# Mutating a minibinder against a secreted Zn-dependent protease

The binder covered an exposed strand and the neighbouring helical surface of a secreted Zn-dependent protease from Pseudomonadaceae.

Target sequence: MHRRWLLPLLLGPLLLATGPVSAEPRLQNRVESFDVSGATVDTIRASLNRHRQHSANRVEWHFNWESTPGQCRITEVRTEVSVTLHQPRLLPDPQRPASVQQQWDAYLLALQAHQEGHVELALNSAREIERAIMALPPASSCDQLQASANATGRRLQEQLAADDREYDKRTQQGTLDGAHFP

Starting binder, 72 residues: MRRRYRFLVTIINTETTINPDGTSVIQKSVQRWEIESEDDGDLVIEEVEVQENPDGSITIRQHLFIRERRPQ

Co-folded model of the target and the binder:
């Protein structure tokens, strides 16, 4: 069940959305791995729990404008999203039963799916930044236009933070979807 | 000969620690200077890191880089 959801949906739509005239955000994921060890559920959980929770998001927006007498208008907007994925790597252990390895494998797949939910939220925010800044009306000065564009981007980033919190609240940080190692 | 543009750069660093009792501490710095670059247009970069500390407090670090093109 998890394999059907993860593989076809996530790879296809993201890759196909990078069309030549699209203002789609650029996405760069950063993966930070940490080692987890153990032969039993209890020892693996203890090893996993030694790692502090850490997350990092980076969003950038670039816009250009042009000035004519008494008017300044947006001409271009681009965005880039970088999300740091903090992922465990279970070290090999010849004493580990296959059933424990299978529990780990299922946990890791669910964790990755939950993390991809956060990536999608960040991409949606960047799309909204591009659309909203590009839609700004001309301003009487470029200082005013720049302030409006930056306020717009900042507001949408605050909304992303709220959306991330709501996503984690309704999934209990992915636990309801299996991103929890017993 | 490539054109160079003038920019105002602002960096804002904010560190917020939220204690388990709900109180918080905020530290903020702002730096501003002018540069020239062949890149055009305005650029904003926001980077946010969230870290849970061993004592149950949460530290949020925000780095905000703003590069605003100046009129000629």

Binder strand 3 ran antiparallel to the target, with D42, V44, E46, V48, V50 and E52 making backbone hydrogen bonds to target F63, W61, V59, N57, S55 and Q53, respectively. Binder R69 and R70 lay near target W65, D143 and Q146. All structures and binding effects were computed with a model, and none was measured. Mutations always refer to the binder, and each mutant was built on and compared with the incumbent, the best design up to that point.

## L43F/E46R

L43F/E46R was predicted to reduce target engagement sharply relative to the starting design. Binder L43 had rested against target E60 and H62, and binder E46 against target Q157. The mutant could not be placed reliably, so its new contacts were unknown. Added bulk at 43 or a positive charge near target R154 could have been responsible.

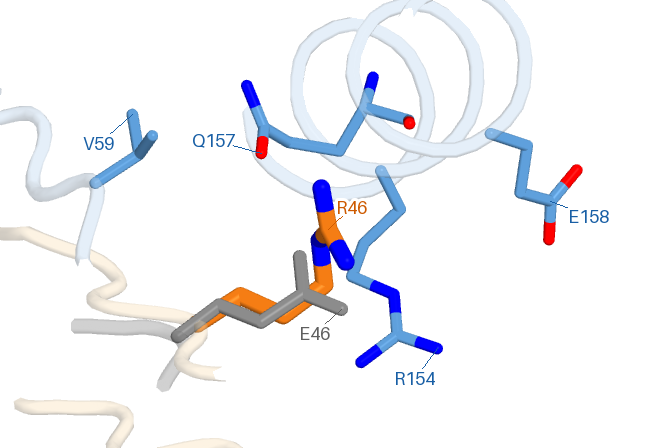
E46R laid onto the earlier pose near target V59, R154, Q157 and E158, with the old side chain gray, the new one orange and target residues blue. Each close-up shows one of several predicted models, with close polar atoms joined by dashes; the text goes by what most predictions agree on, which may be fewer bonds.

## V44L/R69M

The V44L/R69M mutant lost much of its predicted affinity. Binder V44 had contacted target W61, while binder R69 had lain against target W65 and hydrogen-bonded to N64 and the W65 backbone. No dependable complex emerged. Methionine cannot replace arginine's side-chain hydrogen bonds, and leucine may have crowded W61, but the effects were not separated.

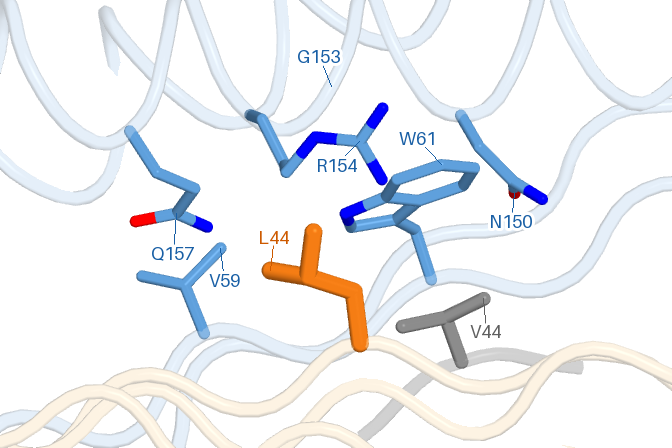
V44L among target V59, W61, N150 and R154.

## L43S

L43S was predicted to bind far less strongly than the incumbent, and its position on the target became uncertain. Binder L43 had covered target E60 and H62. As this mutation came alone, it suggested that leucine's nonpolar surface mattered here and that a small hydroxyl side chain could not supply it.

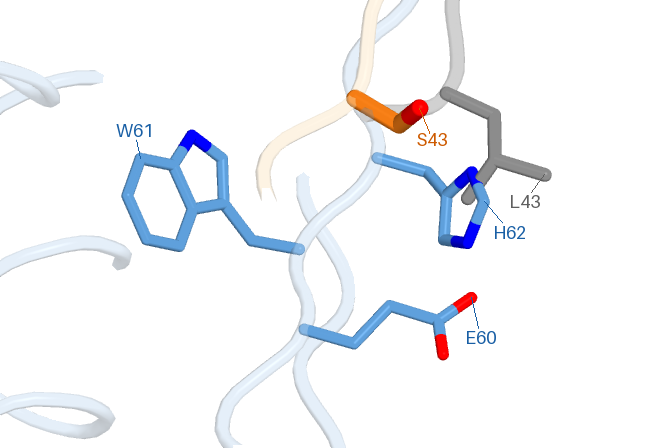
L43S beside target E60, W61 and H62.

## E46Y/E68R

E46Y/E68R was predicted to benefit binding and became the incumbent. Binder Y46 retained the glutamate's backbone pairing with target V59 and its contact with Q157. Binder E68 had only grazed target Q146 and N150, whereas R68 formed a salt bridge with target D143, hydrogen-bonded to its backbone, and lay against Q146 with a further hydrogen bond. Turning an acid into a base near D143 was a plausible source of the gain, though neither mutation was tested alone.

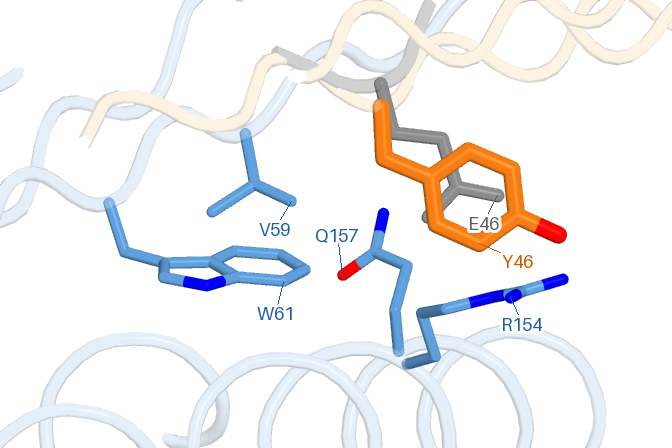
E46Y beside target V59, W61, R154 and Q157.

## G41H/R67E

G41H/R67E likely made a much looser binder, with no well-defined binding mode. Binder G41 had only skirted target H62, F63 and N64, and binder R67 had brushed H62. Such marginal contacts did not explain the loss. The loop may have needed glycine's flexibility, or the charge reversal may have been unfavorable.

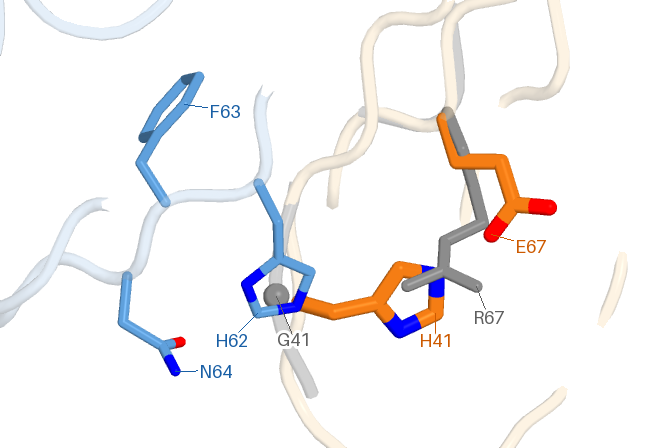
G41H/R67E laid onto the earlier pose near target H62, F63 and N64.

## D42E/V44L

With D42E/V44L, modelled target engagement fell far below the incumbent's, and no trustworthy pose remained. Binder D42 had sat against target F63 and hydrogen-bonded to W65 and Q146. Glutamate preserved the charge but may have carried it beyond those partners. However, V44L, next to target W61, had already featured in one large loss and could also have caused this one.

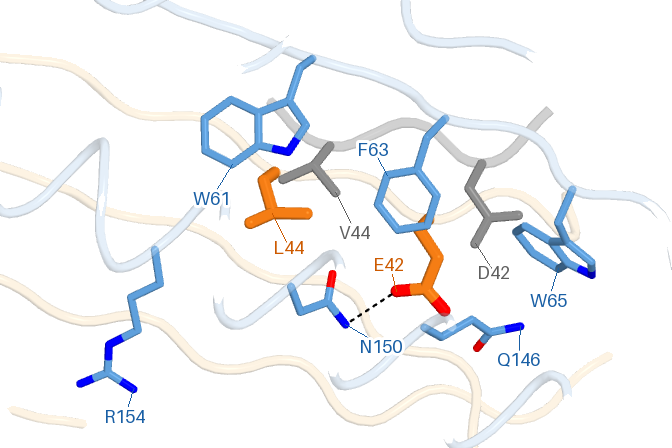
D42E/V44L with target W61, F63, W65, Q146 and N150.

## G41Y/D42V

The G41Y/D42V mutant suffered a large drop in predicted affinity and could not be docked with confidence. Valine removed the carboxylate with which binder D42 had engaged target W65 and Q146, while tyrosine put a large ring in place of the loop glycine. Either change could have unsettled this end of the paired strands.

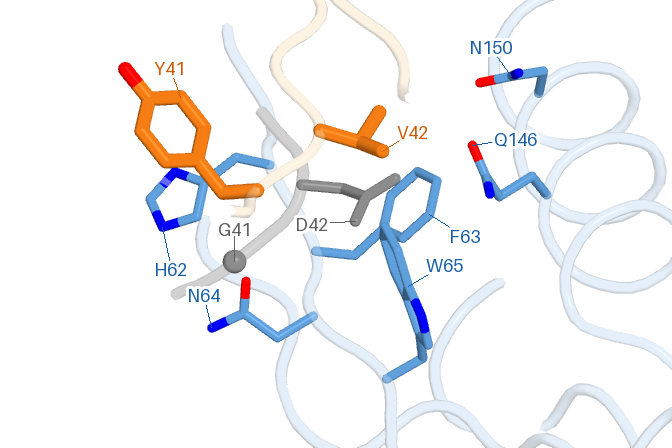
G41Y/D42V near target H62, F63, N64, W65 and Q146.

## V44I/E47K

V44I/E47K was expected to bind much more weakly than the incumbent, and its placement was unresolved. Binder V44 had touched target W61, and binder E47 had lain along target R58. Lysine would set a positive charge beside that arginine, and isoleucine would add bulk beside the tryptophan. Repulsion and crowding were both possible.

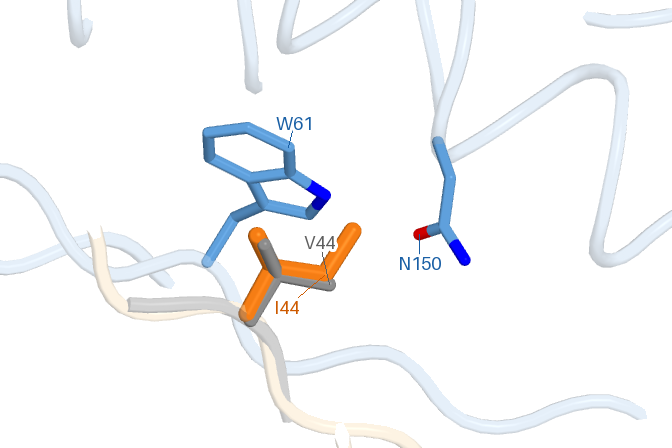
V44I laid onto the earlier pose beside target W61 and N150.

## I45H/E49V

I45H/E49V was predicted to be strongly detrimental to binding, leaving no credible arrangement of the chains. Binder I45 had nestled against target R58 and E60, while binder E49 had made only glancing contact with target S55 and A56. Histidine may have fitted those long side chains less well than isoleucine, which also favors strands, but a role for E49V could not be excluded.

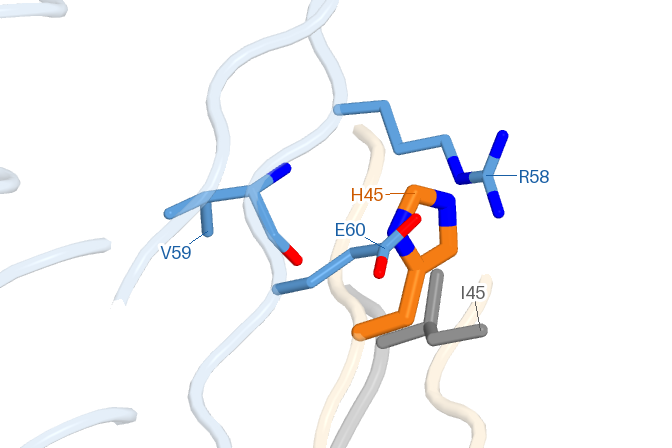
I45H laid onto the earlier pose over target R58, V59 and E60.

## V48I

V48I likely made a tighter binder and was carried forward alongside E46Y/E68R. Binder I48 kept valine's backbone pairing with target N57 and also reached Q157, E158 and A161 on the helix. Nearby, binder Y46 gained contact with target R154, a hydrogen bond to E158 and a backbone hydrogen bond to Q157. One extra methylene apparently filled space beside the helix and helped seat the neighbouring tyrosine.

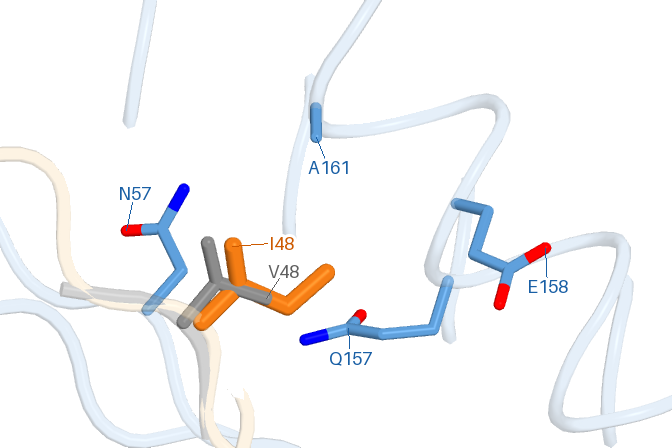
V48I with target N57, Q157, E158 and A161.

## Y46H/R69I

Computed target engagement was greatly reduced for Y46H/R69I, which had no reliable pose. Binder Y46 had contacted target W61, R154, Q157 and E158, and binder R69 had lain against target W65. The smaller, more polar histidine might have filled the tyrosine's site poorly, and isoleucine lacks arginine's reach. Their shares of the loss were unknown.

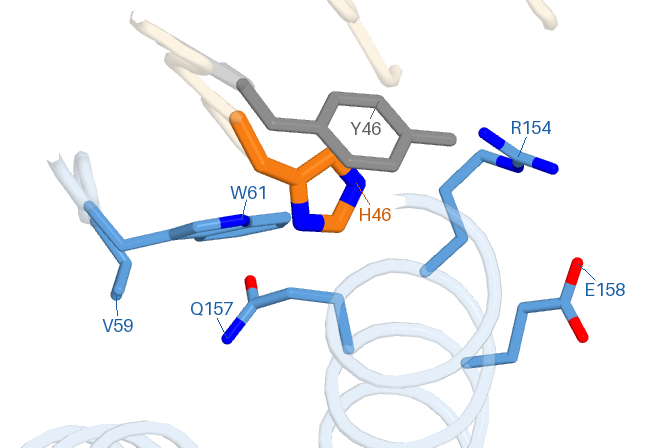
Y46H among target V59, W61, R154, Q157 and E158.

## I66F

The I66F mutant lost a great deal of predicted affinity, and the model could not settle on a complex. Binder I66, on strand 4, had been only in slight contact with target N150, so lost contacts offered little explanation. The rigid ring may have crowded the target helix or disturbed the binder's own sheet.

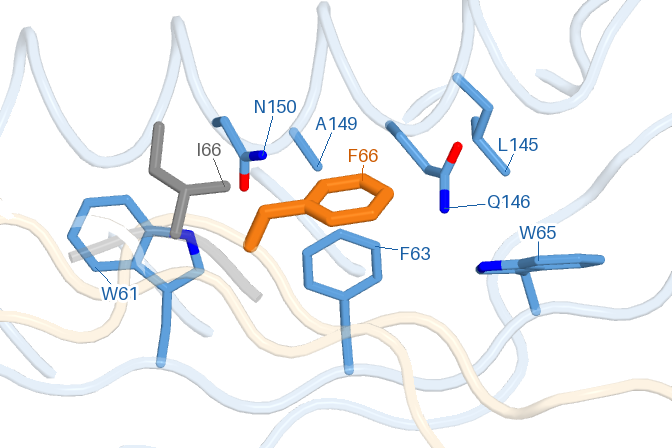
I66F laid onto the earlier pose near target W61, F63, W65, Q146 and N150.

## I48Y/R69I

I48Y/R69I was modelled as binding far less strongly than the incumbent. Binder Y48 still paired with target N57 but left Q157, E158 and A161 for H118 and D164, hydrogen-bonding to D168. Binder I69 kept contact with target W65 but lost the backbone hydrogen bond to Q146.

Elsewhere, binder D42 lost its hydrogen bonds to target W65 and Q146, binder Y46 lost target W61, and binder R61 approached the like-charged target R52. New contacts, including binder Y46 with target L160, did not compensate. An oversized ring at 48 may have shifted the binder, although R69I could have contributed.

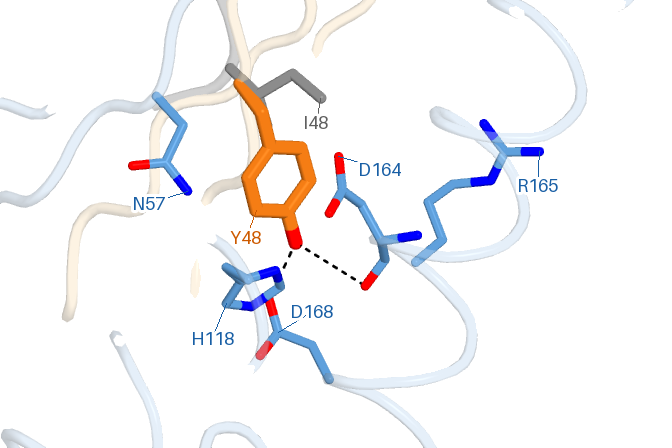
I48Y with the old binder laid onto the new pose, near target N57, H118, D164 and D168.

## V44Q/I48K

V44Q/I48K was predicted to harm binding severely. Binder Q44 preserved valine's contacts with target W61. Binder K48 remained paired with target N57 but lost Q157, E158 and A161, and binder Y46 lost W61, R154 and its backbone hydrogen bond to Q157. This pattern suggested that a flexible, charged side chain could not replace isoleucine against the helix, without clearing V44Q of a part in the loss.

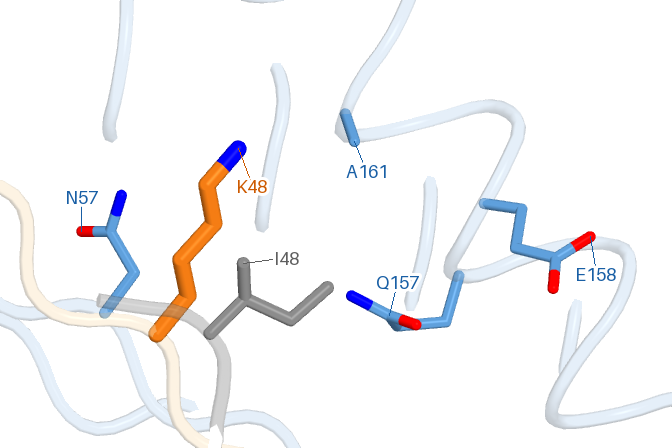
I48K beside target N57, Q157, E158 and A161.

## Y46L/P71L

Y46L/P71L likely left binding neither tighter nor looser, and the incumbent stayed. Binder L46 held on to target V59, R154 and Q157 but gave up W61 and E158. Binder L71 reached target W65, where proline had made no stable contact, while binder I48 lost target A161 and binder E49 lost A56. Either leucine served adequately at 46 or the new contact at 71 offset its cost.

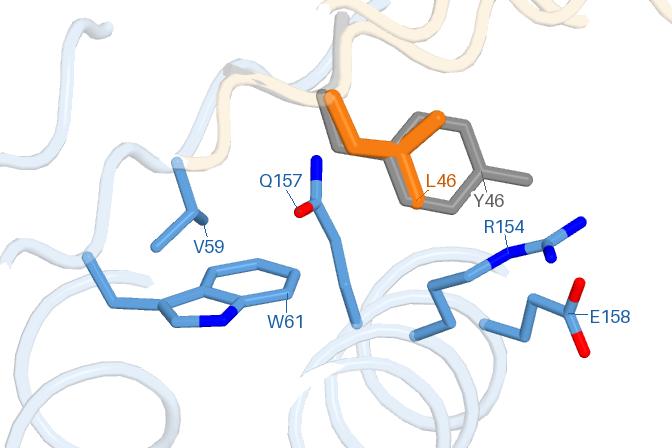
Y46L among target V59, W61, R154, Q157 and E158.

## F7H/V44S

F7H/V44S improved predicted target engagement and became the incumbent. Binder position 7 had no persistent target contact before or after. Binder S44 kept the backbone pairing and contact with target W61 and added a hydrogen bond to N150. A small hydroxyl side chain appeared to suit this partly polar site, though an indirect effect of F7H remained possible.

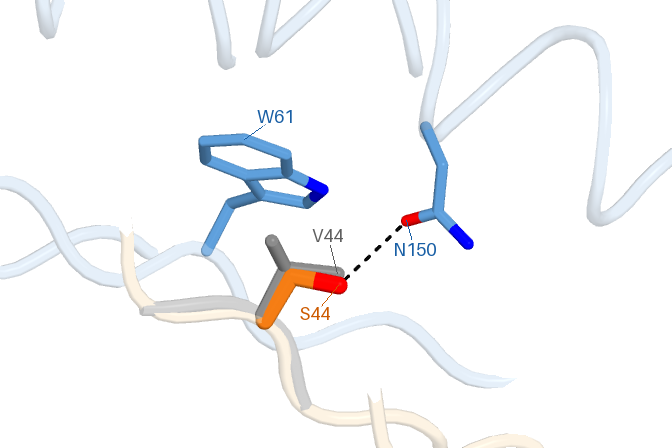
V44S beside target W61 and N150.

## V50M

The V50M mutant kept about the same predicted affinity and was not adopted. Like valine, binder M50 paired with target S55 through its backbone, and the longer side chain gained no contact. The interaction here seemed to depend mainly on the main chain.

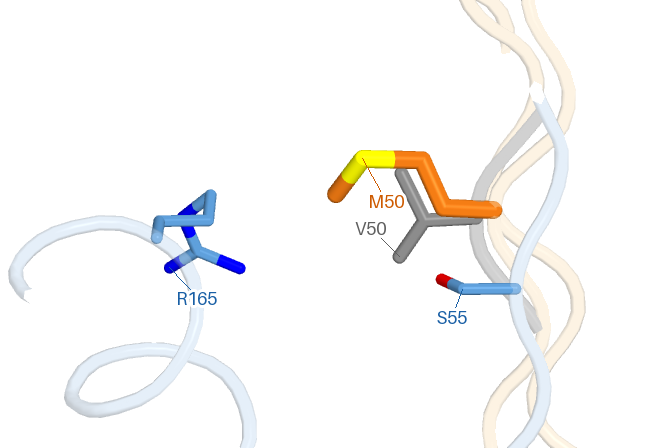
V50M near target S55 and R165.

## The resulting design

The best design carried F7H/V44S/E46Y/V48I/E68R. It was predicted to bind far better than the starting design, with a confidently modelled interface.

Final sequence: MRRRYRHLVTIINTETTINPDGTSVIQKSVQRWEIESEDDGDLSIYEIEVQENPDGSITIRQHLFIRRRRPQ

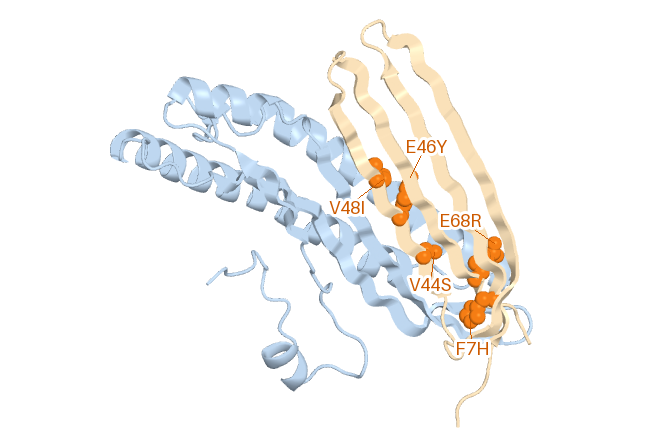
The final complex, with the target pale blue, the binder pale orange and side chains that differ from the start as orange spheres.

## What this target wants from a binder

The predictions favored a binder strand paired with target Q53 to F63 through the backbone of positions 42, 44, 46, 48, 50 and 52. On the helix-facing side, they favored aspartate at 42 for target W65 and Q146, serine at 44 for N150, tyrosine or possibly leucine at 46 for R154 and Q157, and isoleucine at 48 for Q157, E158 and A161. Position 50 accepted valine or methionine.

On the opposite face, the preferred design kept aliphatic L43 and I45 over target R58, E60 and H62, and its E47 formed a salt bridge with target R30. From strand 4, binder R68 complemented target D143 and Q146, while binder R69 engaged target N64 and W65.

The clearest substitutions to avoid were serine at 43 and phenylalanine at 66, each sharply unfavorable in the model when made alone. Larger side chains at 44, tyrosine or lysine at 48, histidine at 45 or 46, lysine at 47, arginine at 46, and replacement of G41, D42 or R69 also accompanied large predicted losses. These came only in double mutants, so they are weaker warnings.